The target was a spore coat protein from an unclassified Bacillus.

Target sequence: MVNYINKPQSSLYTILEMIREKKEVIPFCLITPNGNLFNTVSVNGRFGTVYSPVFTMKELDRESGCLVLNVLIPVDMEGCPVEIGSDLYSLLFTKDHITMNVDCLCGIIPLPPELINRYLPIPEPKCK

Starting binder sequence: NLEEELGKKGFNLSLFPIFPSDPNDTPEDILEKLKKNVEKQKKIAEGYKKLAEKDPDFKDPLTFAKSRYKLAKELLEDFKKRNQ

Predicted complex (target, then binder):
């Protein structure tokens, strides 16, 4: 059992709490101890199995450090999943959640909220 | 080199703020990181404003840069209020 009363919490708890308090839903990427973006798997009926590094916050429990994340899929203008940092046009919500502890993270990269559900000009994805 | 990074089209993650987790950060350390990020995002937004005046291909990068600058300022203000 973690003694949260005597354990200093990293600056990331403060940043996450401020993001949670925002009226807009803020998407973000997370950095793991090896310096890379944290990726998780999303299984959806349209694209099958896709790895995504993009999340929004569903829950944060400061006492336990438990962080529950909604998983988003970065897509291009055609609605095809893409690696972040290149052809990203929109962020699409999935039904997937992932749970982790904030103490396992080494950083956060907030993204523009305007990307969330950004209207796709092509009504059906052509990626298969 | 900021000028070189601004010239890249598309979504350029290298221009985004990275808030590293540091268990040794004091409130003053966090404040300094937030202030530095505001200055960085301001310069990026100013750069894209100039580019978008000449080339509409930079309209999306400008929109996103303004959003990041707005968020940077809001986080700094919120942190200051928490520490009053």
């Amino acid at each position: 059992m973690v003694n949260y009363i005597n354990k200093p919490q990293s600056s990331l708890y403060t940043i996450l709490e401020m993001i949670r308090e925002k009226k807009e839903v803020i998407p973000f990427c997370l950095i793991t101890p090896n310096g890379n973006l944290f990726n998780t798997v999303s299984v959806n009926g349209r694209f099958g199995t896709v790895y995504s590094p993009v999340f929004t916050m569903k829950e944060l429990d400061r006492e336990s450090g438990c962080l529950v994340l909604n998983v988003l899929i970065p897509v291009d203008m055609e609605g095809c999943p893409v690696e972040i940092g290149s052809d990203l046009y929109s962020l699409l919500f999935t039904k997937d959640h992932i749970t982790m502890n904030v103490d396992c993270l080494c950083g956060i990269i907030p993204l523009p909220p305007e990307l969330i559900n950004r209207y796709l000009p092509i009504p059906e994805p052509k990626c298969k | 080199n900021l000028e070189e990074e601004l010239g890249k089209k598309g979504f350029n993650l290298s221009l985004f703020p990275i808030f590293p987790s540091d268990p040794n950060d004091t409130p003053e350390d966090i404040l300094e990181k937030l202030k530095k990020n505001v200055e960085k995002q301001k310069k990026i937004a100013e750069g894209y404003k100039k580019l978008a005046e000449k080339d509409p291909d930079f309209k999306d990068p400008l929109t996103f840069a303004k959003s990041r600058y707005k968020l940077a300022k809001e986080l700094l203000e919120d942190f200051k209020k928490r520490n009053q």

All structures, and every verdict of stronger, weaker or unchanged binding, were computed rather than measured.

## Design 1

Should the binder carry P23G+I30M+D60L+E74D, the prediction ran, its affinity would fall, so the starting design remained the incumbent. In the binder's third helix, L60 lay against target R118 without the former salt bridge, and the shorter D74 lost the bridge to target K22. M30, in the second helix, added a contact with target I15, but that probably could not repay the lost charge pairs and loop hydrogen bonds.

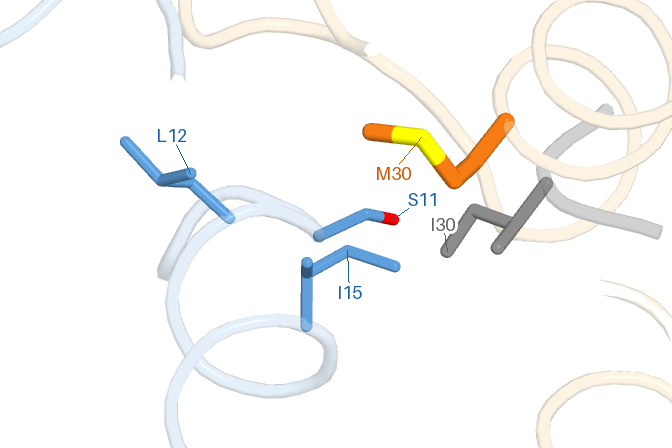
I30M is shown with target S11, L12 and I15 (old side chain gray, new orange, target residues blue). Each close-up shows one of several predicted models, with close polar atoms joined by dashes; the description keeps to bonds found in a majority of the models.

## Design 2

With F19S+F64L+K70R+E74W, predicted affinity fell sharply, and the binder could not be placed reliably. Its loop residue F19 had rested on target I15, I108 and P110, and its F64 on target P112 and L115, while K70 and E74 had formed salt bridges. Losing nonpolar bulk plausibly hurt, though no mutation was isolated.

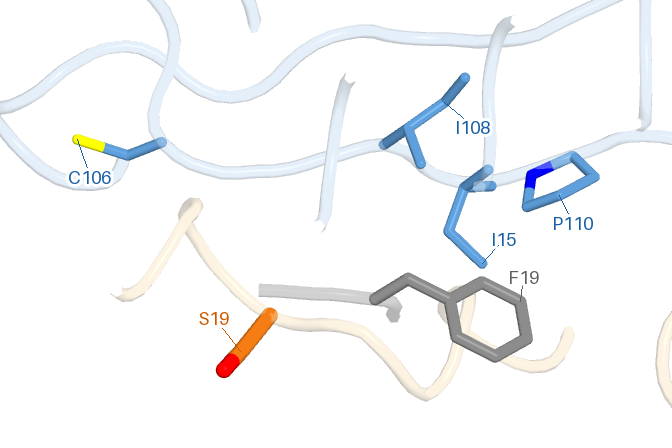
F19S is overlaid on the earlier pose, beside target I15, C106, I108 and P110.

## Design 3

The F16Y+P20R variant was predicted to lose much of its affinity and yielded no trustworthy complex. In the binder's loop, F16 had covered target I109, L111 and P112, and the backbone of P20 had hydrogen-bonded to target S11. Those contacts did not explain so large a loss.

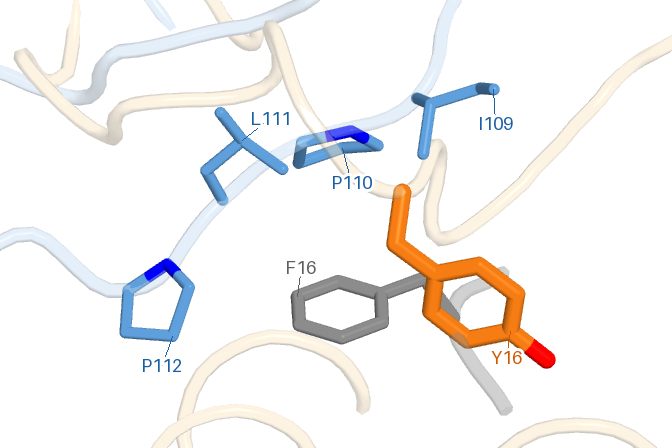
F16Y is overlaid on the earlier pose, beside target I109, P110, L111 and P112.

## Design 4

As long as F19R+F79V+R82N was included, the binder was expected to underperform the incumbent badly. No dependable pose emerged. Arginine at binder position 19 would have brought charge into a nonpolar patch, a likely penalty. The other mutations shortened binder F79, which had met target T14 and M18, and removed the charge that paired binder R82 with target E17 and E21.

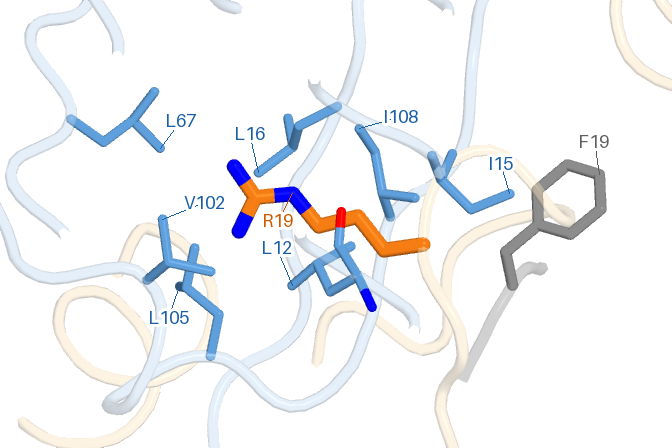
F19R is overlaid on the earlier pose, among target residues including L12, I15, L105 and I108.

## Design 5

Should the binder carry F16Y+P17S+L31V, its affinity was predicted to rise, and this design became the incumbent. Binder Y16 kept the ring contacts with target I109, L111 and P112, while binder S17 only grazed the target and V31 made no lasting contact. The contacts left the gain unexplained, but Y16, also present in design 3, was evidently acceptable here.

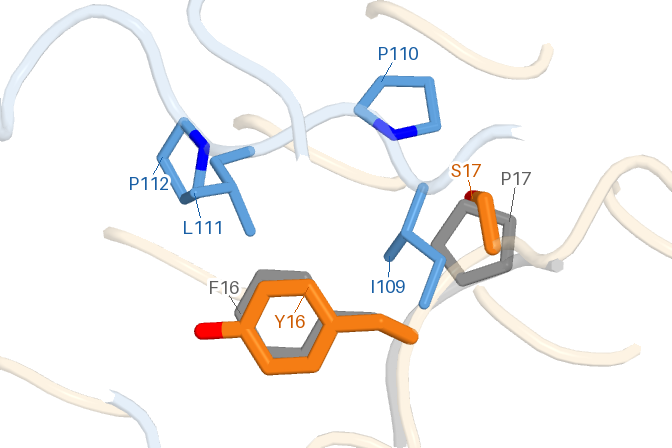
F16Y+P17S is shown with target I109, P110, L111 and P112.

## Design 6

With L13E+F19Y+S21E+R68Y, computed affinity dropped steeply. Binder Y19 met target I31 instead of I108 and P110, losing its backbone hydrogen bond to I108. Binder E21 gave up the serine's bonds to target S10 and C106. Although binder Y68 spread across target P110, L111 and P112, disruption of the loop's backbone pairing probably dominated.

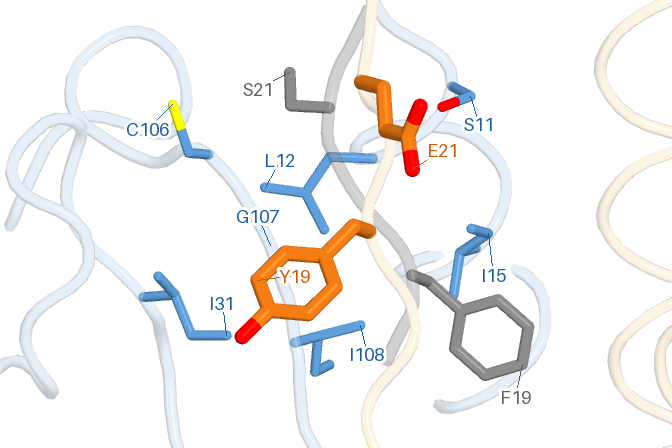
F19Y+S21E is shown among target residues including I15, I31, C106 and I108.

## Design 7

The P20R+I30V variant gained predicted affinity and replaced the incumbent. Binder R20 reached target I31, where proline had only skimmed the surface. The smaller binder V30 drew back from target S11, and binder F19 gained contacts with target S11, L12 and I15. Better seating of that ring may have helped. P20R had also appeared in design 3, so its effect seemed to depend on context.

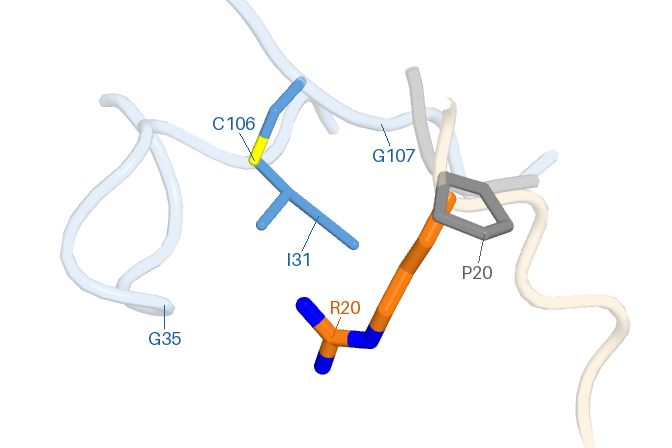
P20R is shown with target I31, G35, C106 and G107.

## Design 8

As long as S14E+I44V+R68L+A72W was included, the binder was predicted to outbind the incumbent, and all four mutations were carried forward. Binder R68 had merely brushed target P112, whereas L68 lay across P110, L111 and P112. Binder W72 reached target P110, which alanine had not, and binder L71 and L75 picked up target I26 and I19, respectively. Proline rings offer good surfaces for aliphatic and aromatic side chains. Since binder positions 14 and 44 stayed off the interface, this added packing was the likeliest cause.

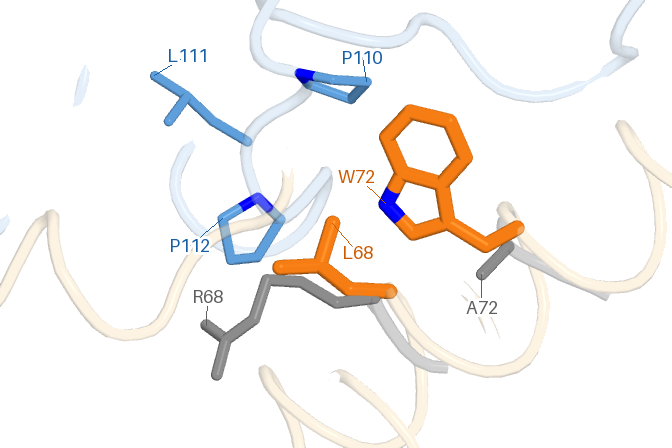
R68L+A72W is shown with target P110, L111 and P112.

## Design 9

Should the binder carry F11I+I18E+F64E+E74D, its modelled affinity would plunge. It adopted a different pose, with its positions 11, 18 and 74 disengaged. Binder F64 had contacted target P112, E114, L115 and R118, but E64 met Y119 instead. Putting carboxylates at two hydrophobic positions, one beside the acidic target E114, probably disfavored the original arrangement.

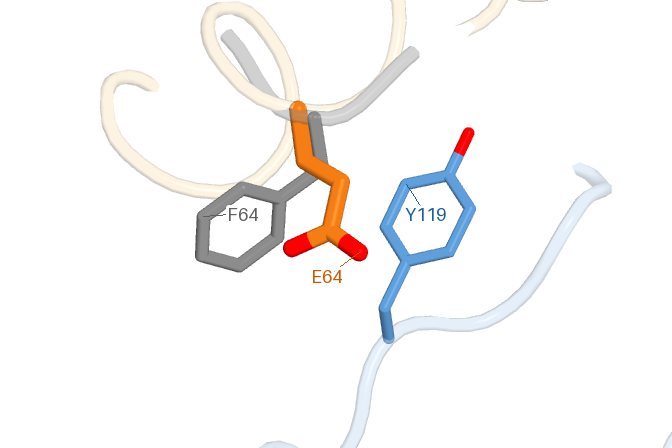
F64E is shown near target Y119, with the old binder superposed on the new pose.

## Design 10

With E74W+R82H, predicted affinity stayed about where it was, and the incumbent was retained. Binder W74 traded a salt bridge with target K22 for packing against M18 and K22. Binder H82 let go of target E17, M18 and E21. Either these bridges were worth little, as is common near solvent, or new contacts offset their loss.

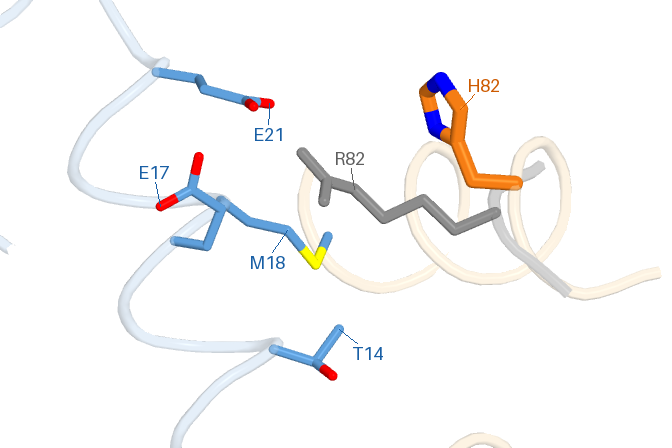
R82H is shown with target T14, E17, M18 and E21.

## Design 11

The R20K+D60E+L68A variant was predicted to keep roughly the incumbent's affinity and was not adopted. Binder K20 remained peripheral, and E60 preserved the bridge to target R118. Binder A68 lost the leucine's contacts, while binder F11 and L13 gained target L115 and I84. L68 thus appeared dispensable here, which cautioned against crediting it alone for design 8.

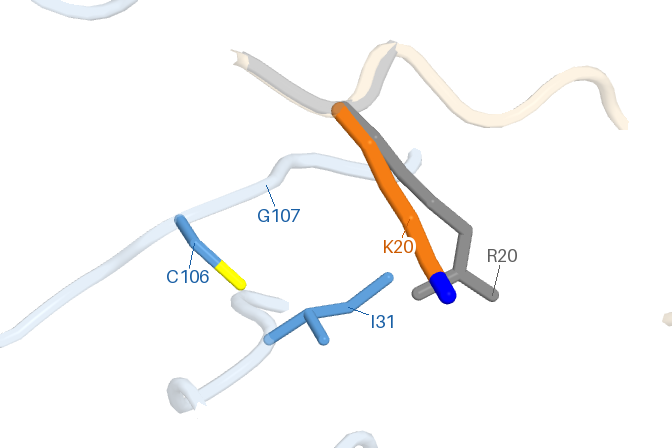
R20K is shown with target I31, C106 and G107.

## Design 12

As long as F11Y+D78A+F79M was included, the binder was expected to track the incumbent closely, so nothing was carried forward. Binder Y11 left target I84 and L88, and binder A78 lost a bridge to target K22. Binder M79 still covered target T14 and M18, suggesting that a flexible hydrophobic chain could replace the ring.

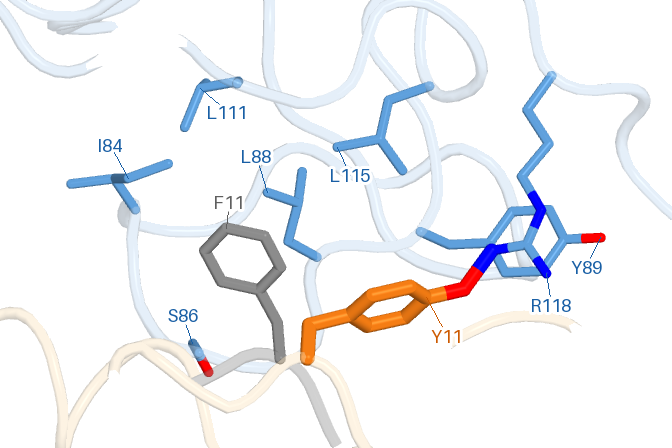
F11Y is shown among target residues including I84, L88, L111 and L115.

## Design 13

Should the binder carry R20G+V30I+F64W+E74K, a large fall in affinity was predicted, with no credible binding mode. Binder K74 would have faced its former partner, target K22, with a like charge. Tryptophan might also have crowded the site of binder F64, and glycine loosened the loop, but these possibilities could not be separated.

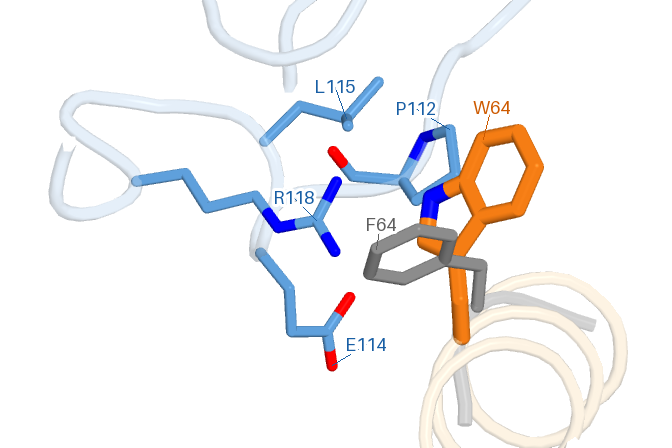
F64W is overlaid on the earlier pose, beside target P112, E114, L115 and R118.

## Design 14

With S17I+F19L+R20N+W72R, computed affinity fell far below the incumbent's, and the pose was uncertain. Binder positions 17 and 20 had made only glancing contact, whereas binder F19 had sat against target S11, L12 and I15, and W72 against target P110. Removing both rings may have been costly, as may a change in loop shape.

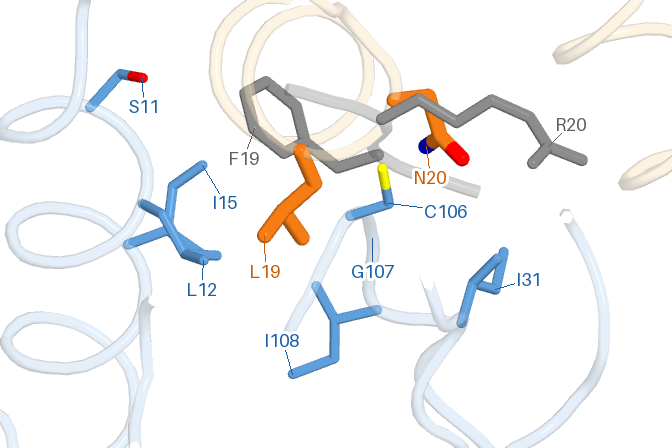
F19L+R20N is shown among target residues including L12, I15, I31 and I108.

## Design 15

The Y16L+F79Y+R82Q variant kept about the same predicted affinity, leaving the incumbent in place. Binder L16 contacted target I109 rather than L111 and P112, and binder Y79 retained target T14 and M18. Binder Q82 lost the bridges to target E17 and E21, again suggesting that they contributed little.

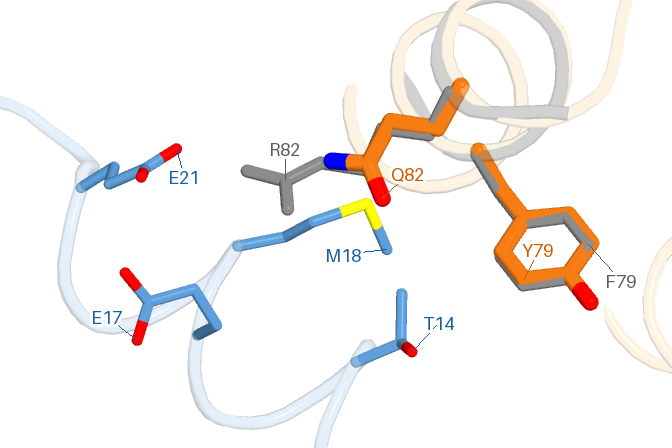
F79Y+R82Q is shown with target T14, E17, M18 and E21.

## Design 16

As long as Y16F+S21A+L68P+W72K was included, the binder was predicted to trail the incumbent by a wide margin, and its placement was unresolved. Proline at position 68 probably distorted the binder's third helix where it had met target P110 through P112. The binder also lost the W72 ring and the hydroxyl of S21, which had bonded to the backbone of target C106.

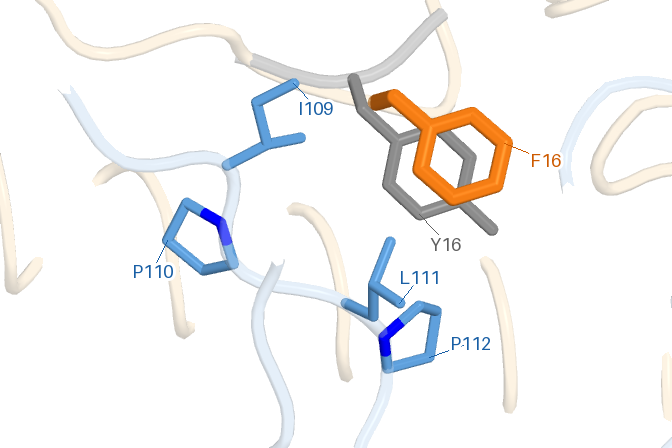
Y16F is shown with target I109, P110, L111 and P112.

## Design 17

Should the binder carry F19L+D25E+S67N+R82Q, its affinity was expected to hold roughly steady, and the incumbent stood. Binder L19 lost target S11 and L12 but kept I15 and the backbone bond to I108. Binder E25 gained a hydrogen bond to target S11, and binder N67 maintained one to target E114. Leucine could therefore serve at position 19, making it an unlikely sole cause of the loss in design 14.

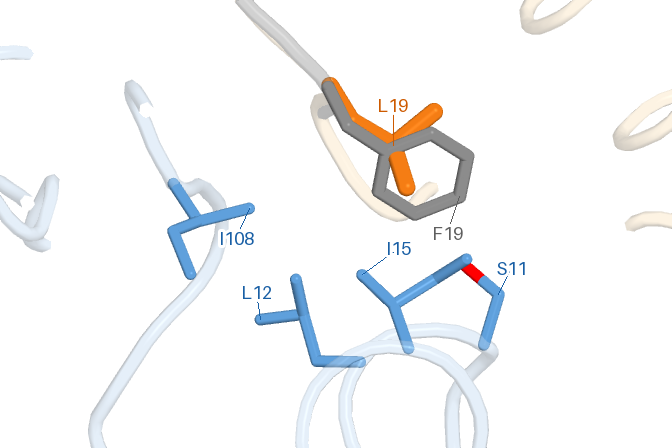
F19L is shown with target S11, L12, I15 and I108.

## Design 18

With F11W+I18R+D25E+T63R, predicted affinity declined severely. The pose shifted, and none of the new side chains held a stable contact. Binder I18 had lain on target I31 and I109, and binder F11 on target I84 and L88. As in design 9, charge at position 18 was a plausible culprit, although position 11 also changed both times.

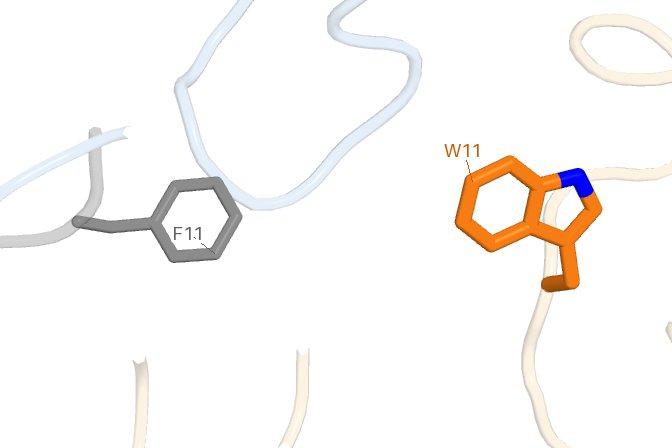
F11W is shown with the old binder superposed on the new pose and no target residue near enough to draw.

## What the predictions favor

The best binder was design 8, far ahead of the start in predicted binding and with a confidently modelled interface. It carried S14E+F16Y+P17S+P20R+I30V+L31V+I44V+R68L+A72W.

Final sequence: NLEEELGKKGFNLELYSIFRSDPNDTPEDVVEKLKKNVEKQKKVAEGYKKLAEKDPDFKDPLTFAKSLYKLWKELLEDFKKRNQ

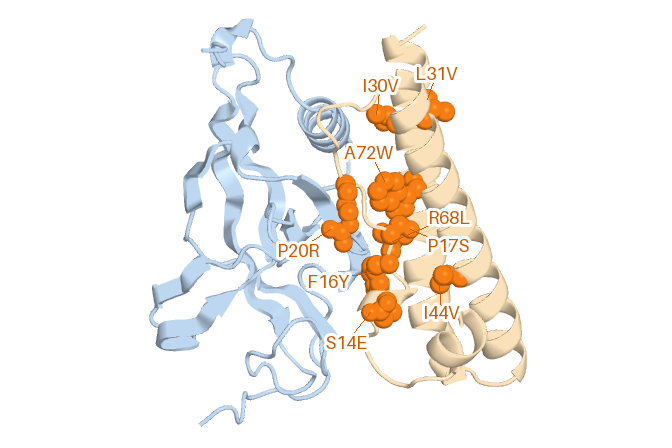
The final complex shows the target in pale blue and the binder in pale orange, with side chains that differ from the start as orange spheres.

Because mutations always came in groups, preferences at single positions are inferences. The predictions favor a binder loop whose backbone pairs with target I108 and C106 through positions 19 and 21. That loop is best served by phenylalanine or leucine at 19, serine at 21, a nonpolar residue such as isoleucine at 18, and an aromatic ring or leucine at 16.

Along the binder's third helix, they favor hydrophobic cover for target P110 through L115, supplied by F64, L71, W72 and the more dispensable L68. Binder L75 and a sizeable, largely nonpolar residue at 79 cover target M18. Acids at binder positions 60 and 74 suit target R118 and K22, although the bridges from 74, 78 and 82 could each be lost in designs with little predicted change.

The mutations to avoid are those that accompanied large predicted losses: charge at binder positions 18, 19 or 72, a hydroxyl at 19, replacement of S21 or F64, lysine facing target K22, and proline within the third helix.